Designing a minibinder against a toxin from Bacteria candidate phyla

Target sequence: MAFSIKFNEEKNQLLKATRRVSFEDVLEALKKKNLLADIAHPSQKHPRQQLYVVRIKDYAYAVPYITDTKKQEIFLKTIYPSRILTKIYLKGGNNEKNK

Starting binder: MEKFSKDEIIEEIALAIEAIKEEEFPDEEDLEDFAFIIIFLIKQMPKSQVLEAVKKLSKIVDSIDDPELAKFFKEVLKEVLEDLEEQ

A model of the two together, with the target as the first chain:
């Protein structure tokens, strides 16, 4: 793993308690190729801000993160469950595969 | 291919704003992270619908009693319009 992934454990506990999701779930999604998108912030005003979209238990989550390329560290900020992103990335408008 | 009603995106953002008013995102870093999420969600709708979505969201933001929070979200919506111009 070229980059080490870090996060705030107090925030992680809050996410577990309030959203039933954790940064460990995000790490597992990244390992299992459940990364659906990796988006740079569209504004030049926020040059270090990026966003993962990940699949966890058939739902899509937006995960804002920042990257420190000198330390080769990624810091995960939060995990946001999104109905819209689930529709975009997991339940798109084309025909569902039968199998 | 994928078609999204601006009303569905506006609804999700409005619910998330209400959660922040109840301190679902308790600090300034959480607000900045949420701003990124709002901007990303808005960009999932067709460009032609963004201005009307911003107008509807601005009305929701105008109803926020906390003037600093209202200012924060107004700046987010301004950034959305600036990013739209950047394309």
């Amino acid at each position: 793993m070229a980059f080490s992934i870090k996060f705030n454990e107090e925030k992680n506990q809050l996410l577990k308690a309030t959203r039933r999701v954790s940064f460990e779930d995000v790490l597992e999604a990244l390992k299992k190729k459940n990364l659906l998108a990796d988006i740079a912030h569209p504004s030049q005003k926020h040059p270090r801000q990026q966003l993962y979209v990940v699949r966890i238990k058939d739902y899509a989550y937006a995960v804002p993160y920042i990257t420190d390329t000198k330390k080769q560290e990624i810091f995960l900020k939060t995990i946001y469950p999104s109905r819209i992103l689930t529709k975009i990335y997991l339940k798109g408008g084309n025909n569902e595969k039968n199998k | 291919m994928e078609k999204f009603s601006k009303d569905e995106i506006i609804e999700e953002i409005a619910l998330a704003i209400e959660a922040i008013k109840e301190e679902e995102f308790p600090d300034e870093e959480d607000l900045e992270d949420f701003a990124f999420i709002i901007i990303f969600l808005i960009k999932q709708m067709p460009k032609s619908q963004v201005l009307e979505a911003v107008k509807k969201l601005s009305k929701i933001v105008d109803s926020i009693d906390d003037p600093e929070l209202a200012k924060f979200f107004k700046e987010v919506l301004k950034e959305v319009l600036e990013d739209l111009e950047e394309q």

All structures and binding effects described here are computed, and none has been measured.

Problem, trial 1. Binder Phe4 packs against target Ile88, and binder Asp83 grazes target Pro42 and Ser43. What do the swaps Phe4Leu and Asp83Trp do?

Solution. They are predicted to be beneficial, and the variant becomes the incumbent, the design that later swaps build on. Leu4 reaches both Ile84 and Ile88 on the target, while Trp83 makes no lasting contact. Leucine may fit this nonpolar patch better, though neither swap is tested alone.

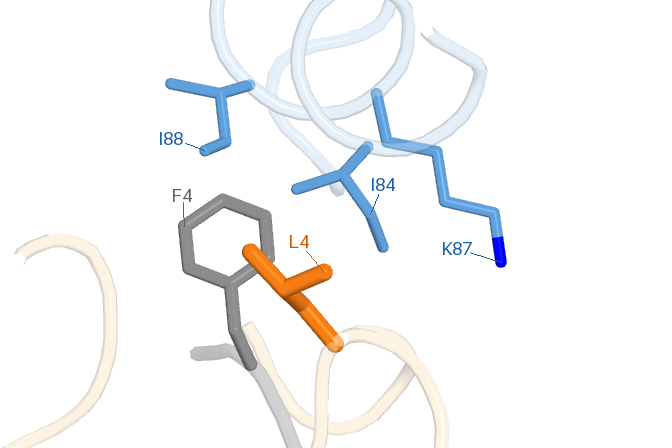
Phe4Leu beside target Ile84, Lys87 and Ile88, with the old side chain gray, the new one orange and target residues blue. Throughout, dashed lines are the polar contacts of just the one model drawn; the text goes by what most predictions agree on, which may be fewer bonds.

Problem, trial 2. In the binder's first helix, Glu8 forms salt bridges with target Arg83 and Lys87, and Ala16 touches target Tyr80. How do Glu8Met and Ala16Asp fare?

Solution. The pair is predicted to be strongly deleterious, so the incumbent stays. Met8 merely rests against Lys87, and both Asp16 and binder Glu12 lose Tyr80. Removing a complementary charge and placing another near an aromatic ring could both be costly.

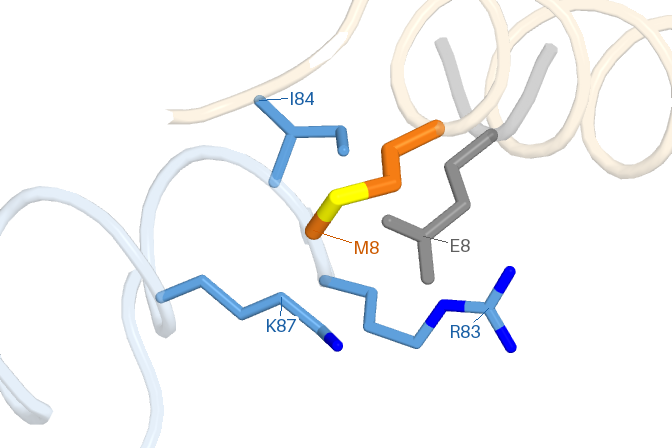
Glu8Met with target Arg83, Ile84 and Lys87.

Problem, trial 3. Binder Leu4 contacts target Ile84 and Ile88, Glu8 pairs with target Arg83 and Lys87, and Glu29 with target Lys77. What follows from Leu4Phe, Glu8Tyr and Glu29Gly?

Solution. The set is predicted to be strongly deleterious and is dropped. No reliable binding arrangement emerges, perhaps because acidic partners for the target's positive charges are gone.

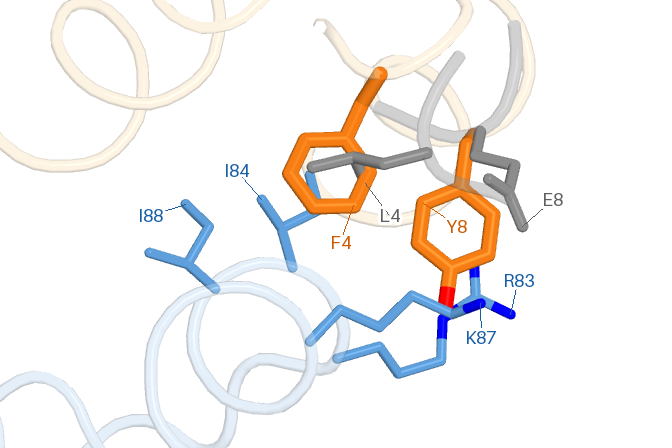
Leu4Phe and Glu8Tyr with target Arg83, Ile84, Lys87 and Ile88.

Problem, trial 4. Binder Ala16 touches target Tyr80, while Phe40, in the second helix, lies against target Ile39, Leu51, Val53 and Leu85. What about Ala16Leu with Phe40His?

Solution. Predicted to be beneficial, both enter the incumbent. Leu16 still meets Tyr80, and His40 keeps its predecessor's partners except Val53. Leucine may cover the tyrosine ring more fully, but the contacts do not clearly explain the gain.

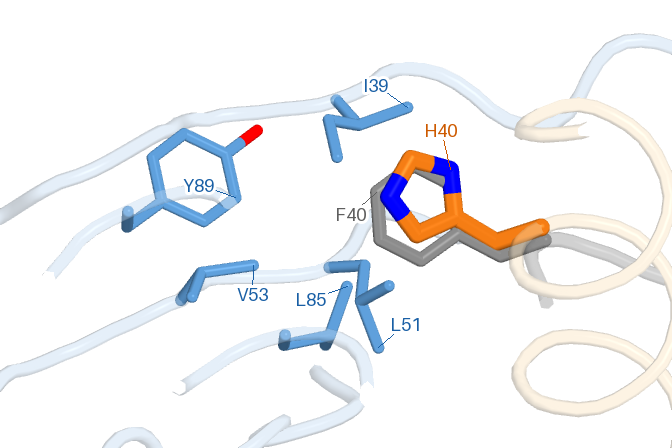
Phe40His among target Ile39, Leu51, Val53, Leu85 and Tyr89.

Problem, trial 5. Binder Asp30 pairs with target Lys11, Asp33 touches target Pro64 and Lys77, and Phe36 spans target Ile39 to His41 and Gln49 to Leu51. How do Asp30Glu, Asp33Leu and Phe36Ser fare?

Solution. They are predicted to be strongly deleterious and are discarded. The binder docks differently: Glu30 has no stable partner, Leu33 meets target Leu51, Pro64 and Tyr80, and Ser36 hydrogen-bonds to target His41 and Gln49. Those bonds probably cannot replace the ring's broad packing.

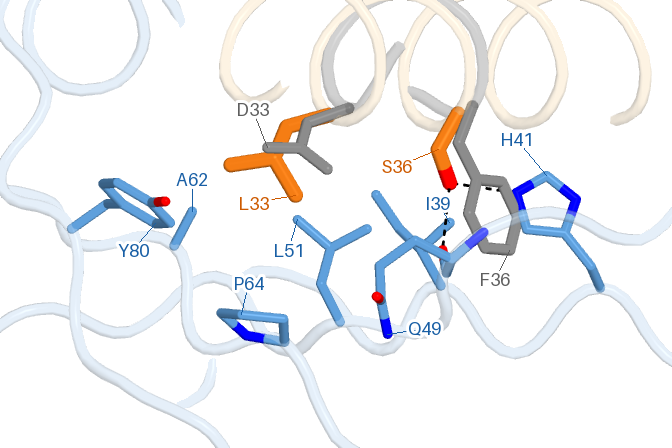
Phe36Ser and Asp33Leu, with the designs superimposed, near target Ile39, His41, Gln49, Leu51, Pro64 and Tyr80.

Problem, trial 6. Binder Glu8 pairs with target Lys87, Ala19 has no regular partner, and Phe34 touches target Tyr80. What do Glu8Asp, Ala19Met and Phe34Tyr do?

Solution. Together they are predicted to be beneficial and give a new incumbent. Asp8 retains the salt bridge, Met19 packs against target Arg19, and Tyr34 hydrogen-bonds to that arginine. Engaging it while preserving the acid may account for the gain.

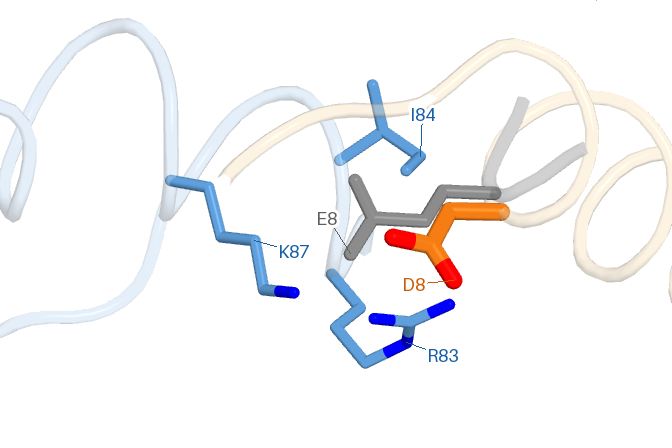
Glu8Asp with target Arg83, Ile84 and Lys87.

Problem, trial 7. Binder Leu15 and Glu23 lack steady target contacts, and Asp30 only brushes target Lys11. What follows from Leu15Asn, Glu23Leu and Asp30Glu?

Solution. The incumbent takes up all three, as they are predicted to be beneficial. Asn15 and Leu23 remain unengaged, but Glu30 forms a salt bridge with Lys11. Its longer reach plausibly helps in this docking arrangement, although it found no partner in trial 5.

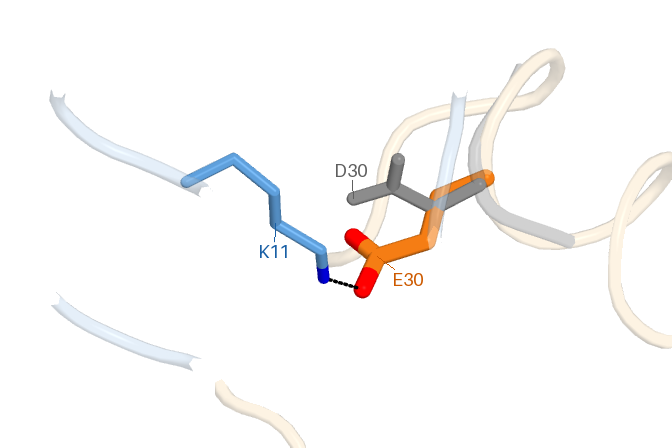
Asp30Glu with target Lys11.

Problem, trial 8. Binder Glu29 pairs with target Lys77, Phe36 spans the target patch around His41 and Leu51, and His40 touches target Ile39, Leu51 and Leu85. How do Glu29Phe, Phe36Val and His40Trp fare?

Solution. This combination is predicted to be strongly deleterious and is set aside. Phe29 loses the salt bridge, Val36 reaches only Leu51, and Trp40 loses Leu85. Any of these losses could contribute.

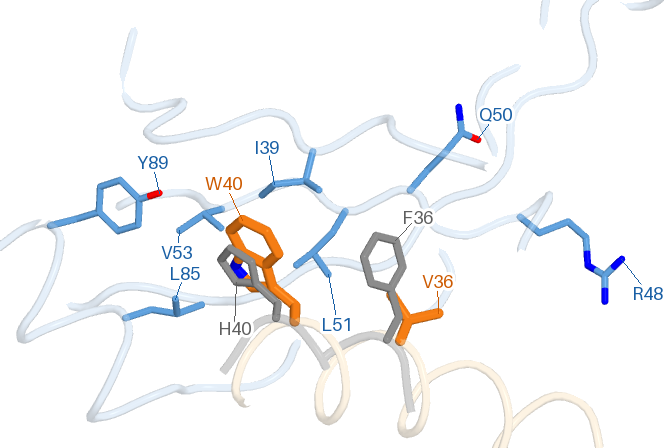
Phe36Val and His40Trp near target Ile39, Gln50, Leu51 and Leu85.

Problem, trial 9. Binder loop residues Leu23 and Phe25 make no lasting target contact, and Gln44 rests on target Ile88. What about Leu23Glu, Phe25Val and Gln44Phe?

Solution. They are predicted to be deleterious, leaving the incumbent unchanged. Glu23 pairs with target Arg19, Val25 stays unengaged, and Phe44 adds target Leu85, which binder His40 loses. The new ring may compete with His40, but the cause is unclear.

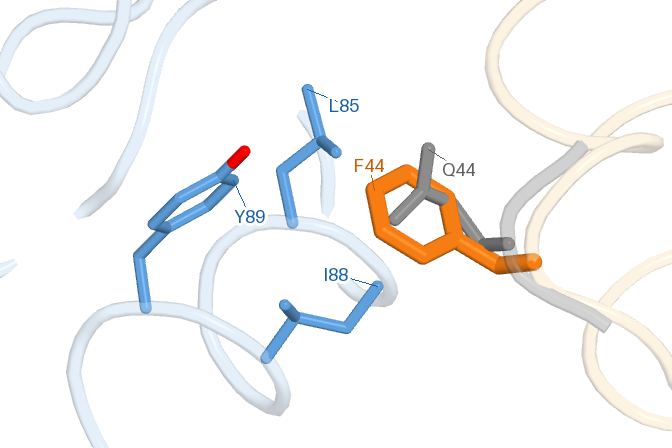
Gln44Phe with target Leu85, Ile88 and Tyr89.

Problem, trial 10. Binder Ile9 touches target Ile84, and Leu23 has no partner. Binder Glu12 hydrogen-bonds to target Tyr80 and Ser82 and the backbone of Arg83 and Ile84. What do Ile9Val, Glu12Asp and Leu23Glu do?

Solution. Predicted to be strongly deleterious, they are not kept. Val9 still touches Ile84 and Glu23 pairs with target Arg19, but Asp12 misses the Arg83 backbone. Aspartate may be too short to complete the network.

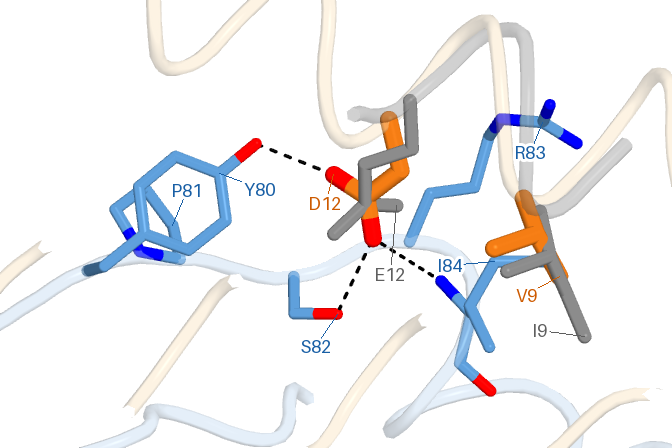
Glu12Asp and Ile9Val beside target Tyr80 through Ile84.

Problem, trial 11. Binder Phe36 covers target Ile39 to His41 and Gln49 to Leu51, while Glu79 skims target His41, Ser43 and His46. How do Phe36Tyr and Glu79Tyr fare?

Solution. The pair is predicted to be deleterious, and the incumbent stands. Tyr36 hydrogen-bonds to the His41 backbone but loses target Ile39 and Ala40, and Tyr79 finds no partner. Accommodating the hydroxyl may shift the ring at position 36.

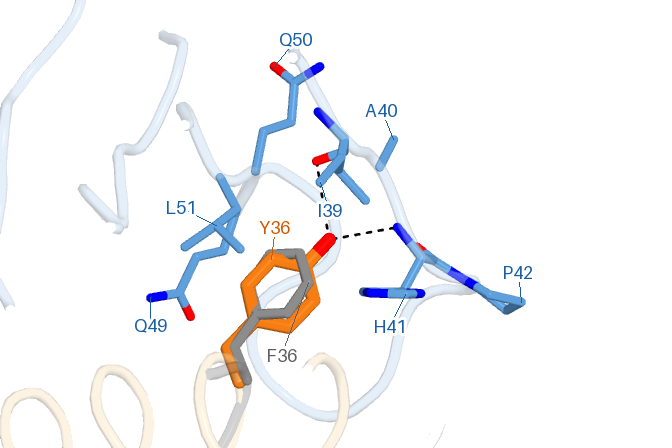
Phe36Tyr between target Ile39 through Pro42 and Gln49 through Leu51.

Problem, trial 12. Binder Glu12 bonds to target Tyr80 and Ser82 through Ile84, Glu32 grazes target His46 and Gln49, and His40 touches target Ile39, Leu51 and Leu85. What follows from Glu12Asp, Glu32Gly and His40Tyr?

Solution. The result is predicted to be strongly deleterious and is discarded. Tyr40 adds a hydrogen bond to target Tyr89, but Asp12 again misses Arg83. That loss may matter, and Gly32, now without contacts, could loosen its helix.

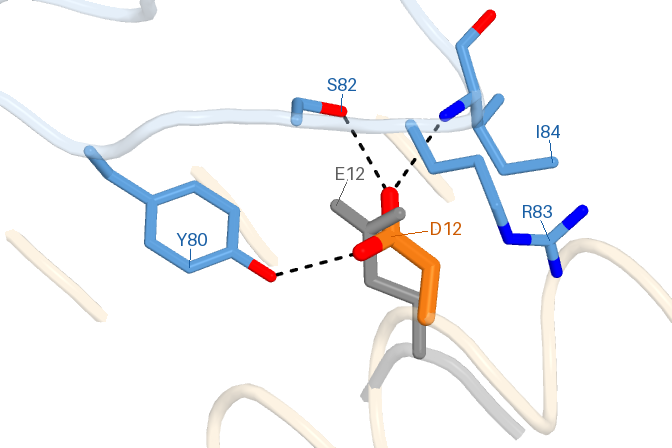
Glu12Asp with target Tyr80, Ser82, Arg83 and Ile84.

Problem, trial 13. Binder Leu23 is unengaged, and binder Ile39 packs against target Pro42. What about Leu23Glu with Ile39Tyr?

Solution. These swaps are predicted to be deleterious and are dropped. Glu23 pairs with target Arg19, and Tyr39 touches target His41 as well as Pro42. The added contacts leave the decline unexplained.

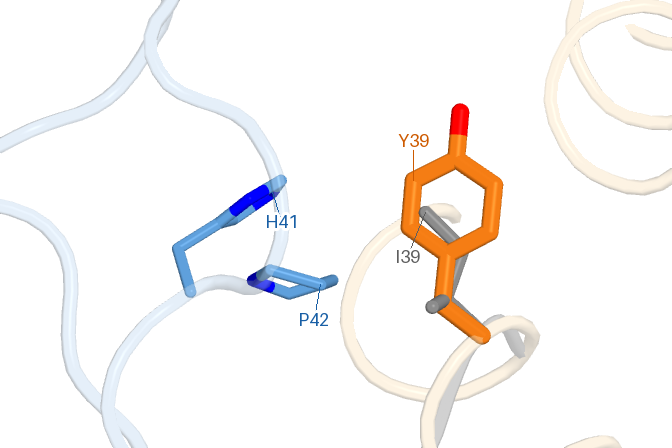
Ile39Tyr with target His41 and Pro42.

Problem, trial 14. In the binder's fourth helix, Glu79 skims target His41, Ser43 and His46, and Glu82 brushes target Lys45. What do Glu79Asp and Glu82Gly do?

Solution. They are predicted to be roughly neutral, so the incumbent remains. Asp79 forms a salt bridge with Lys45, while Gly82 loses touch. This edge may contribute little, or the changes may cancel.

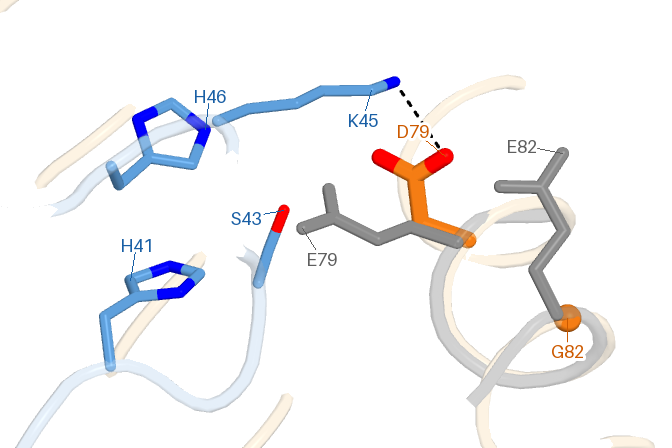
Glu79Asp and Glu82Gly with target His41, Ser43, Lys45 and His46.

Problem, trial 15. Binder Glu12 bonds to target Tyr80, Ser82 and the Arg83 and Ile84 backbone, and Gln44 rests on target Ile88. How do Glu12Asp and Gln44Phe fare?

Solution. Predicted to be strongly deleterious, neither is retained. Phe44 adds target Leu85 and Tyr89, but Asp12 loses the bonds to the target backbone. The recurring pattern suggests that position 12 needs glutamate's length.

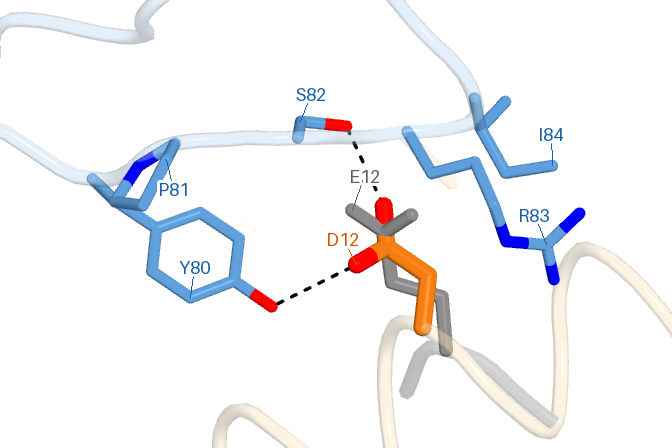
Glu12Asp beside target Tyr80 through Ile84.

Problem, trial 16. Binder Glu12 holds its network around target Ser82, Glu30 pairs with target Lys11, and Glu79 grazes target His41, Ser43 and His46. What follows from Glu12Ile, Glu30Lys and Glu79Leu?

Solution. The set is predicted to be strongly deleterious and is dropped, with no dependable docking arrangement found. Likely contributors are that isoleucine's side chain cannot hydrogen-bond and that Lys30 would repel Lys11.

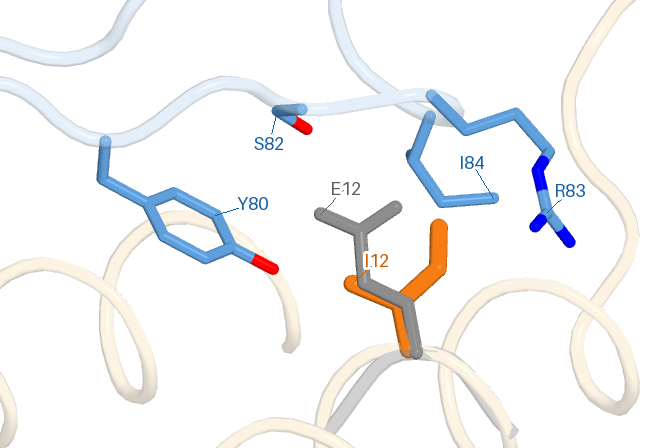
Glu12Ile, overlaid on the incumbent's complex, with target Tyr80, Ser82, Arg83 and Ile84.

The best design overall is the incumbent from trial 7, carrying the swaps of trials 1, 4, 6 and 7. It is predicted to be a large improvement on the start, with a confidently modelled interface.

Final binder: MEKLSKDDIIEEIANLIEMIKELEFPDEEELEDYAFIIIHLIKQMPKSQVLEAVKKLSKIVDSIDDPELAKFFKEVLKEVLEWLEEQ

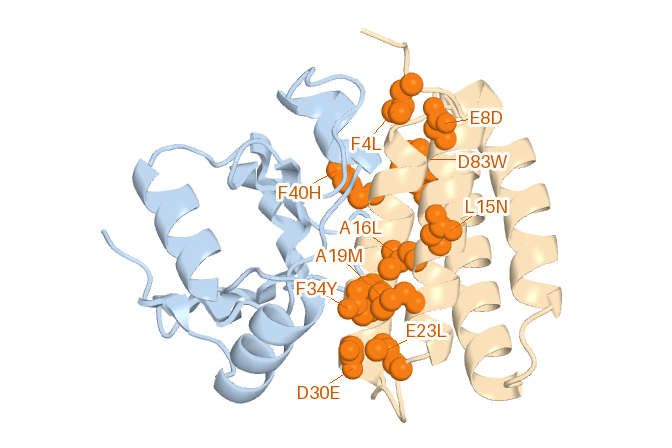
The final complex, with the target pale blue, the binder pale orange and side chains that differ from the start as orange spheres.

The predictions favor a binder whose first two helices carry the interface, although grouped swaps make each position's role an inference. They favor Glu12 for hydrogen bonds along target Tyr80 to Ile84, Phe36 for the patch around target His41 and Leu51, and His40 against target Ile39, Leu51 and Leu85. Aliphatic side chains suit binder positions 4, 9 and 41 near target Ile84, positions 16 and 37 near target Tyr80, and position 39 on target Pro42. Acids at binder positions 8, 29 and 30 complement target Lys87, Lys77 and Lys11, and Tyr34 offers a hydroxyl to target Arg19.

The predictions disfavor shortening Glu12, replacing Phe36, removing those acids, or putting larger rings at binder positions 39, 40 and 44. They also give no support to restoring Glu23, despite its salt bridge: an added contact need not make a better design.